# Fitting a minibinder to an N-acetyltransferase

Let's begin with the surface our binder covers: a patchwork of loops and short stretches of strand, polar in some places and greasy in others. It belongs to an N-acetyltransferase from the Cyanobacteriota/Melainabacteria group.

Here is the target: MSRVNRAERTIHPTASVSPDAHLGKDVRVGAFALIEAGATIGDDTIIEAGAIIYENVSIGQGSFVGAQCILGERQAGYLKSEGGGEPYENPPLSLGKNSVIRSGTIIYSGCTIGEAFQTGHRAIIREDSIFGDHCSFGTLSQCDGRVRIGNKCRFHNNVFIATYTTCEDNVHFYPMSCTVDSLHPPCQKGRQGPYLESGVIIGAKVLLLPRVRLGRNAVVAGASVVTHDIEPGMVVVGAPARAIKKREEVRCHLEDRPAYEVAFDEQLR

And here is our 80-residue starting binder: GKLTYSDEAKQIMRNNLRAFGVSDEAVEAFMEEVDEGMTEQEMVQYLQDMFEENFEMDEDIQEMLDQVVFLFLMLADDNS

Predicted complex (target, then binder):
């Protein structure tokens, strides 16, 4: 009698958990959640109602997966395997400990995501992408796959990150900013997204064209279009973006001191 | 003190507001106020009111406004 339907139950009776999944201690699984074979769920992790954890997904301890998230979304090869060809093997998704994945978010298989990753609602992270530790990826933001993102990068709401975009550490994208990887390639070896060095700030509604390199601590003012490389430490504005000041020369008129001091990446958190 | 701007800075301000989708009419009204001179507090309030009139405010639009305010204060002539 004693264990029936108490608040201490960890797996809701309507959840479907594969016998080949590995759940840690004190894992909670909500109603109608699905956890497939080979999934590994770390201790103290909460999987909310209706979430789908596909094959070979690993979720670190102490994480939260919101309602109706899909983790490990299968790649296009899954559809092609239906014709009797080679079986599809879902590439692993690794999500680090203490991550918070808010409701409706989709993360494709093949991604490696560090600890303390946070999303807004209905974010989409497409396949084969790498994010470091302590990144955030806002509501309705989309990564189009095969991106390489360092540590402590912040992506606000409605940001679009094209395939092959590379960011070092402490890069910050404000809302509605966008990178592009197209595509009219005389280079023909493939598309190439922008490369953003550490500490770069991308203002709201900025567009970065393919192959541009933004030097360390560059600042792109909102609504700019970046068509060429930006030297480290420059503040640029406009379409096409042009340098207007060095970052260290920007004054805070309220305090009469430099607005962007050298420890800038410490102030982005 | 009242903020002052070079002609180049004023053109950047016009272009930036237009790029965010502010109507030409609102942009030119704003630039008339800039020409007459505003304090930082007056600038911030004007831009807030203008955005509230041109957009449905939400968190994303507020961040756009904050970016515009920051840019325009940065573009002001240096008093030091």
């Amino acid at each position: 009698m004693s264990r029936v339907n108490r608040a201490e139950r960890t797996i809701h009776p309507t959840a479907s958990v594969s016998p080949d999944a590995h759940l840690g201690k004190d894992v909670r699984v909500g109603a109608f959640a699905l956890i497939e074979a080979g999934a590994t769920i770390g201790d103290d992790t909460i999987i909310e109602a209706g979430a789908i954890i596909y094959e070979n997904v690993s979720i670190g301890q102490g994480s939260f997966v919101g309602a109706q998230c899909i983790l490990g979304e299968r790649q296009a090869g899954y559809l092609k395997s239906e014709g009797g060809g080679e079986p599809y093997e879902n590439p692993p998704l690794s999500l680090g400990k203490n991550s918070v994945i808010r409701s409706g978010t989709i993360i494709y298989s093949g991604c490696t995501i560090g600890e303390a990753f946070q999303t807004g609602h209905r974010a989409i992270i497409r396949e084969d992408s790498i994010f470091g530790d302590h990144c955030s990826f806002g509501t309705l933001s989309q990564c189009d796959g095969r991106v390489r993102i360092g540590n402590k990068c912040r992506f606000h709401n409605n940001v679009f990150i094209a395939t092959y975009t590379t960011c070092e550490d402490n890069v910050h994208f404000y809302p509605m900013s966008c990178t592009v990887d197209s595509l009219h390639p005389p280079c023909q070896k493939g598309r190439q997204g922008p490369y953003l060095e550490s500490g770069v700030i991308i203002g709201a509604k900025v567009l970065l064209l393919p192959r541009v390199r933004l030097g360390r601590n560059a600042v792109v003012a909102g609504a700019s279009v970046v068509t060429h490389d930006i030297e480290p430490g420059m503040v640029v504005v406009g379409a096409p973006a042009r340098a207007i000041k060095k970052r260290e020369e920007v004054r805070c008129h309220l305090e009469d001191r430099p607005a962007y001091e050298v420890a800038f990446d410490e102030q982005l958190r | 003190g009242k903020l002052t701007y070079s002609d180049e800075a004023k053109q950047i301000m016009r272009n930036n507001l237009r790029a965010f989708g502010v109507s030409d009419e609102a942009v030119e009204a704003f630039m008339e106020e800039v020409d007459e001179g505003m304090t930082e507090q007056e600038m911030v309030q004007y831009l807030q009111d203008m955005f509230e009139e041109n957009f449905e405010m939400d968190e994303d639009i507020q961040e756009m406004l904050d970016q515009v305010v920051f840019l325009f204060l940065m573009l002001a002539d240096d008093n030091s």

Every structure and binding verdict you'll meet comes from computation, with no experiment behind it.

Binder positions run up to 80, while every target residue I mention lies above 150. At the start, the binder's first helix sets N16 and F20 against the target loop around G222. Its fourth helix stretches from D60, beside target N157, to M74, on target V235 and V250. We build each variant on the best design so far, which I'll call the template.

## A19G, E63M and L73F

In our computational screen, these swaps are predicted to strengthen binding. G19 keeps the backbone hydrogen bond to target K205. M63 gives up glutamate's hydrogen bond to H156 but still lies against H156 and P175, and now reaches Y174. A flexible, nonpolar chain plausibly suits those rings.

F73 loses leucine's backbone bond to H253, and E40 also leaves that histidine. Meanwhile, binder Q67 gains a hydrogen bond to the A204 backbone, and F70 settles onto V250. We can't divide the credit, so all three swaps enter the template.

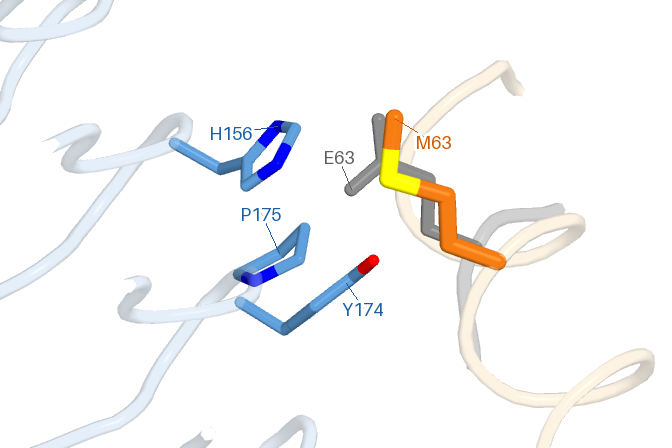
E63M beside target H156, Y174 and P175, with the old side chain gray, the new one orange and target residues blue. Here and below, any dashes link polar atoms that lie close in one sampled model; only those that persist from model to model count as bonds in the text.

## D60A, M63E, F70L and L75F

With these swaps, the binder is predicted to grip far more loosely than the template. It has no reliable placement, so we reason from the old contacts. Alanine cannot make D60's hydrogen bonds to target N157 and N158, and leucine offers less surface than F70 to V250, A259 and Y260. M63E merely restores the starting residue, and L75 only grazed I244. I suspect positions 60 and 70.

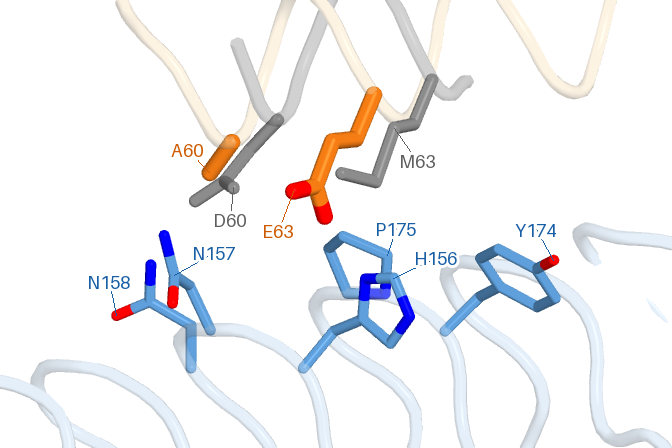
M63E and D60A near target H156, N157, N158, Y174 and P175.

## N16R, F20A and Q67I

After these swaps, predicted affinity is much lower, and the docking is uncertain. In the template, N16 and Q67 hydrogen-bond to the target backbone at G222 and A204, while F20 covers A204, K205, G222 and A223. Arginine is much longer than asparagine, alanine drops the ring, and isoleucine has no polar tip. Any of these could hurt.

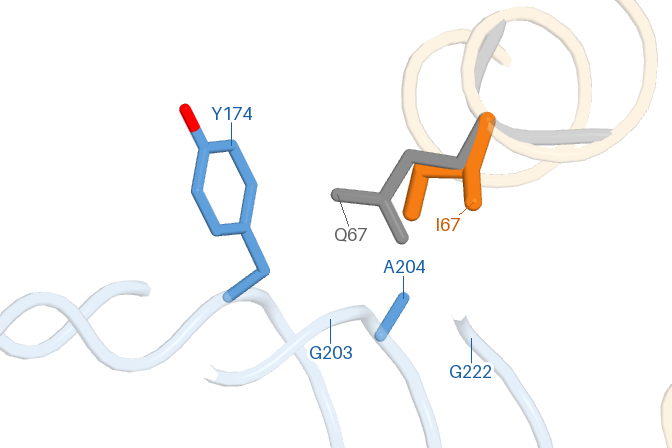
Q67I, laid onto the template's pose, with target Y174, G203, A204 and G222.

## G21Q and M74E

This variant is expected to fall far short of the template, and no trustworthy complex emerges. G21 only brushed target K205, but M74 nestled among V235, I244, K245 and V250. Pushing a charge into those largely greasy surroundings is the likelier problem.

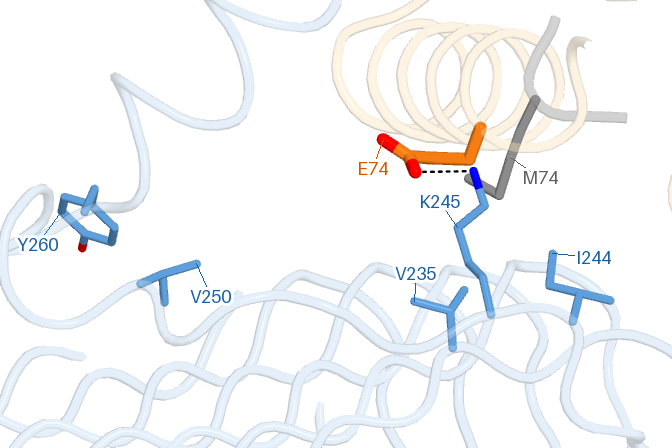
M74E among target V235, I244, K245, V250 and Y260.

## N16W, G19F and E40L

Here predicted affinity declines sharply, and the binder's position is unresolved. E40 had no lasting contact to lose. N16 and G19, though, sat within hydrogen-bonding reach of target G222 and K205, and two large rings may simply not fit there.

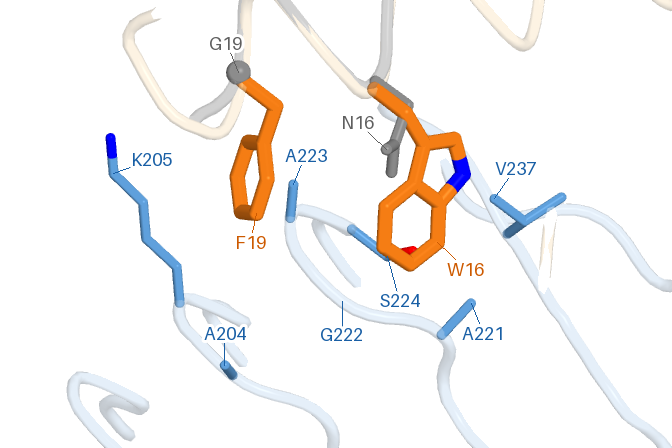
N16W and G19F, overlaid on the template's pose, near target K205, G222, A223 and V237.

## N16E, F20W, E40D and Q41E

The screen predicts much weaker binding, without a dependable pose. Positions 40 and 41 had no steady hold on the target. Glutamate at 16 lacks the amide hydrogens that asparagine can offer the G222 backbone, and tryptophan may overfill F20's spot against that same loop.

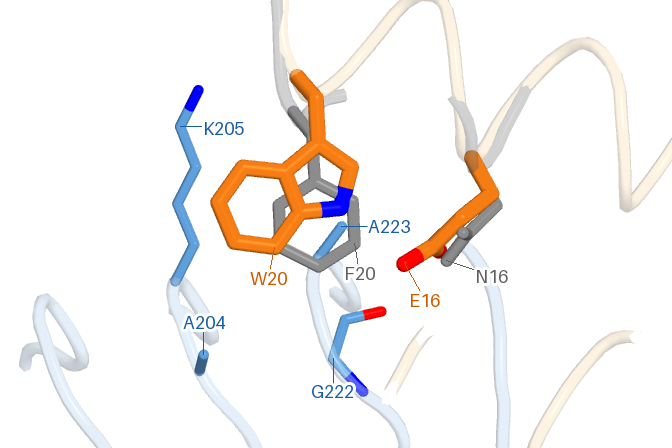
F20W and N16E, superimposed on the template's pose, beside target A204, K205, G222 and A223.

## F20L, Q67S, F70L and F73Y

Once these swaps are made, the modelled grip is far looser, and the fit cannot be pinned down. F73 had no consistent partner, but the other three swaps shrink residues that did. Leucines replace the flat rings lying on target G222 and Y260, and serine is probably too short to reach A204. Staying hydrophobic or staying polar may not be enough.

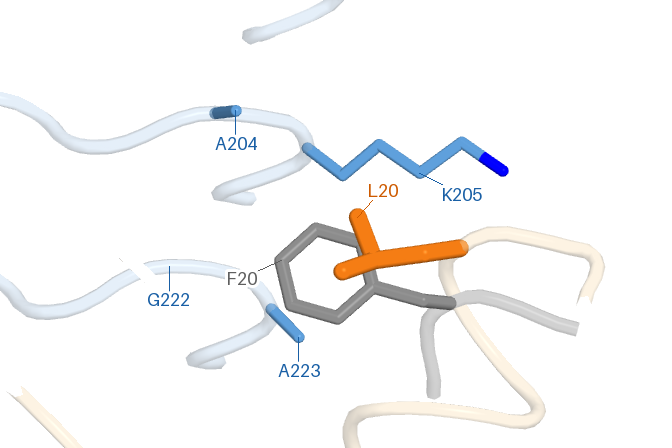
F20L against target A204, K205, G222 and A223.

## Q67V and M74N

After this pair, computed affinity is far lower, with no convincing arrangement. Valine cannot supply Q67's hydrogen bond to target A204, and asparagine brings a short polar group to M74's place by V235 and V250. Both make chemical sense as losses, though neither is tested alone.

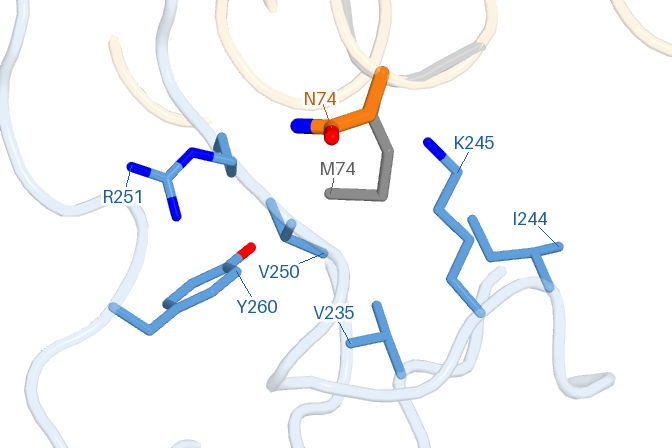
M74N, placed on the template's pose, among target V235, I244, K245, V250 and Y260.

## N16T, D60E, L71M and L75E

We expect this variant to trail the template badly, and its placement is doubtful. Threonine shortens the reach toward target G222, while glutamate keeps D60's charge but may overshoot N157 and N158. Methionine reshapes L71's contact with A221 and V237, and L75E puts a charge near I244. Modest changes may be adding up.

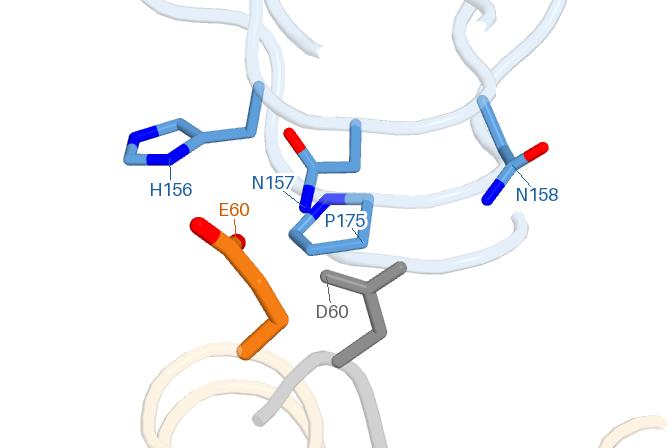
D60E beside target H156, N157, N158 and P175.

## G21E, M64V and F70M

For this variant, predicted affinity declines. E21 forms a salt bridge with target K205, and E40 returns to H253. But the shorter V64 hardly reaches M176 and A204, where methionine made solid contact, and M70 keeps A259 and Y260 while losing V250. The lost packing seems to outweigh the new charge pair, so we keep the template.

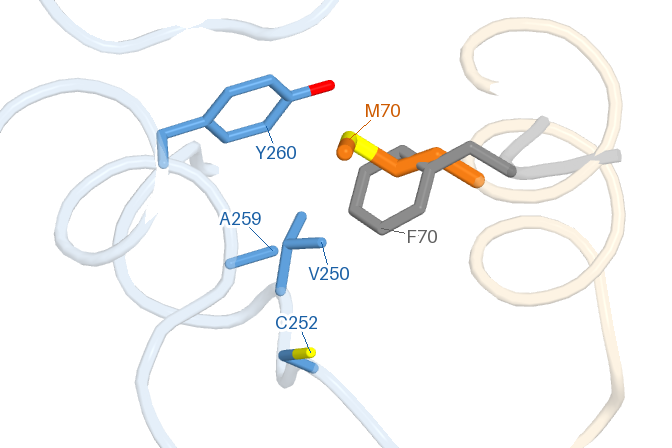
F70M with target V250, C252, A259 and Y260.

## N16W, Q41M and D60N

These swaps are predicted to weaken binding greatly, leaving no credible binding mode. Q41 was not holding the target. Tryptophan again replaces the small amide at target G222, this time without G19F. Asparagine keeps D60's shape but removes its charge, which could weaken the hydrogen bonds to N157 and N158.

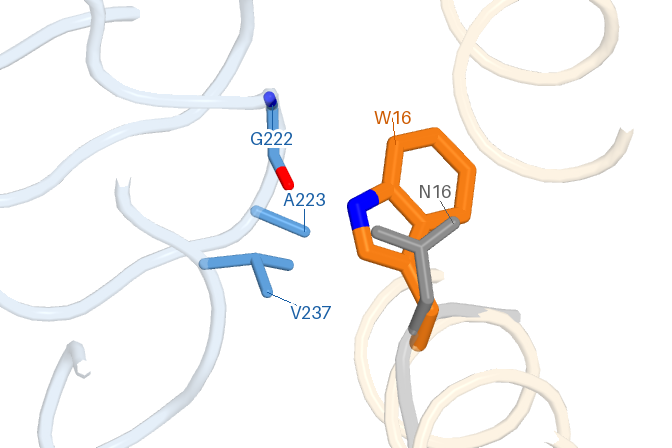
N16W, laid over the template's pose, near target G222, A223 and V237.

## I61Q and L65V

With this pair, the binder is predicted to grip more tightly. Yet neither position keeps contact with the target, before or after. The gains appear nearby: binder M64 meets K205, D66 meets A259, and F70 meets L254. Perhaps the fourth helix settles differently, but the contacts don't tell us why. Both swaps join the template.

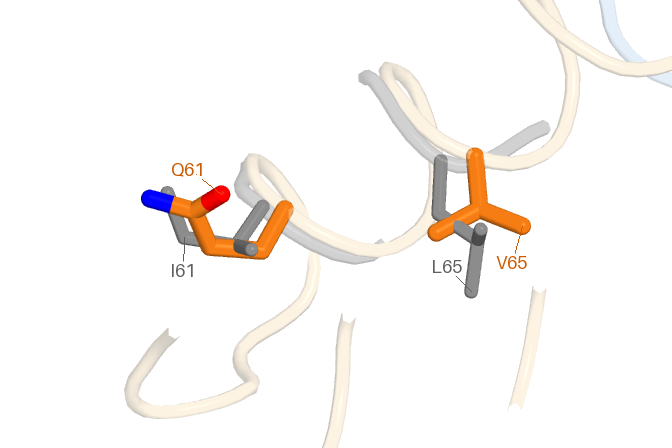
I61Q and L65V, with no target residue close enough to be drawn.

## Q11E, Q41E, F51W and V69I

After these swaps, predicted affinity is much higher. V69 only skimmed target R257, whereas the larger I69 rests on L254, a good hydrophobic match. The other three positions still make no steady target contact.

Now look at R257. Binder V44 lies against it, Q48 hydrogen-bonds to it, and D66 forms a salt bridge with it. Engaging both the arginine's chain and its charged tip may well outweigh what slips away: M63 from Y174, Q67 from G203, and F70 from L254. No single swap is isolated, and we carry all four forward.

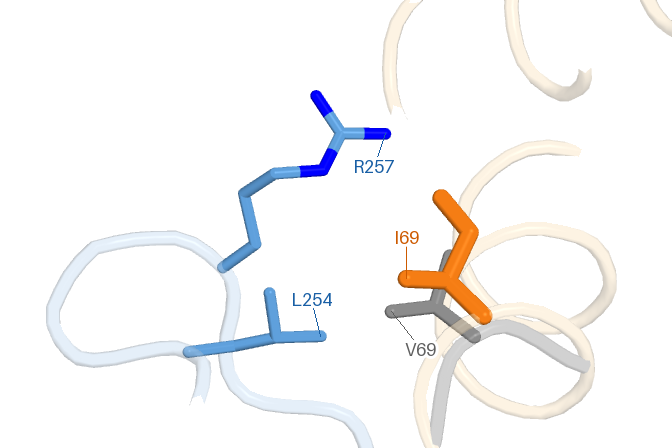
V69I beside target L254 and R257.

## N16D, G19L and Q67D

Given these swaps, the variant is expected to fall well below the template, with no settled pose. Q67 had been hydrogen-bonding to the target backbone at both A204 and A259, and N16 at G222. Aspartate side chains normally cannot donate hydrogen bonds, and their charge is costly to bury. Leucine also adds bulk where G19 just brushed K205 and A223.

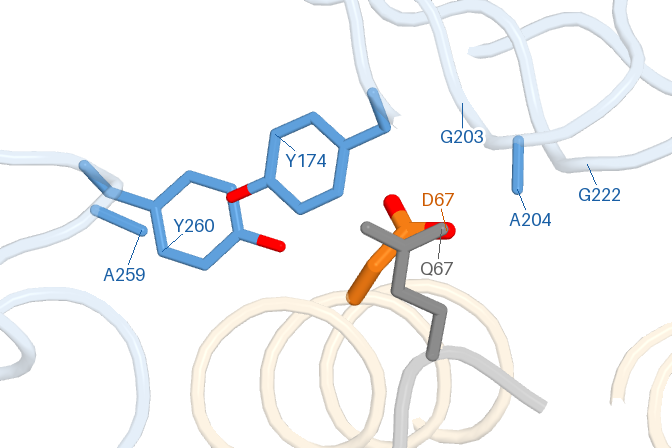
Q67D, overlaid on the template's pose, with target Y174, G203, A204, G222, A259 and Y260.

## What this target wants

Our best design carries A19G, E63M, L73F, I61Q, L65V, Q11E, Q41E, F51W and V69I. Its modelled interface is confident, and it is predicted to bind far better than the start.

Here is its sequence: GKLTYSDEAKEIMRNNLRGFGVSDEAVEAFMEEVDEGMTEEEMVQYLQDMWEENFEMDEDQQMMVDQVIFLFFMLADDNS

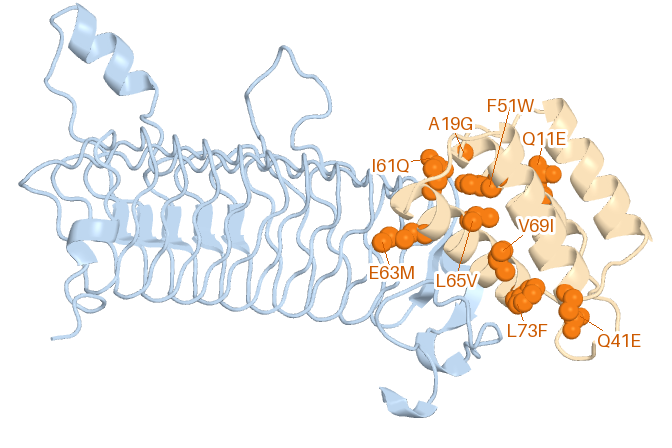
The whole final complex, with the target pale blue, the binder pale orange and side chains that differ from the start as orange spheres.

Remember that the swaps came in groups, so each preference is an inference. The predictions favor precisely sized polar groups on the binder: asparagine at 16 for the G222 backbone, aspartate at 60 for N157, and glutamine at 67 for the A204 and A259 backbones.

For packing, they favor phenylalanine at 20 against the G222 loop and at 70 against V250, C252, A259, Y260 and F264. Methionines suit 63 by H156 and P175, 64 by M176 and A204, and 74 by V235 and V250. Binder I12 and L71 cover V237 and A221, I69 and F73 end up on L254, and V44, Q48 and D66 surround R257.

The predictions argue against bulk at 16 and 19, a resized ring at 20, smaller side chains at 64 and 70, polar groups at 74, and giving up the hydrogen-bonding residues at 16, 60 and 67.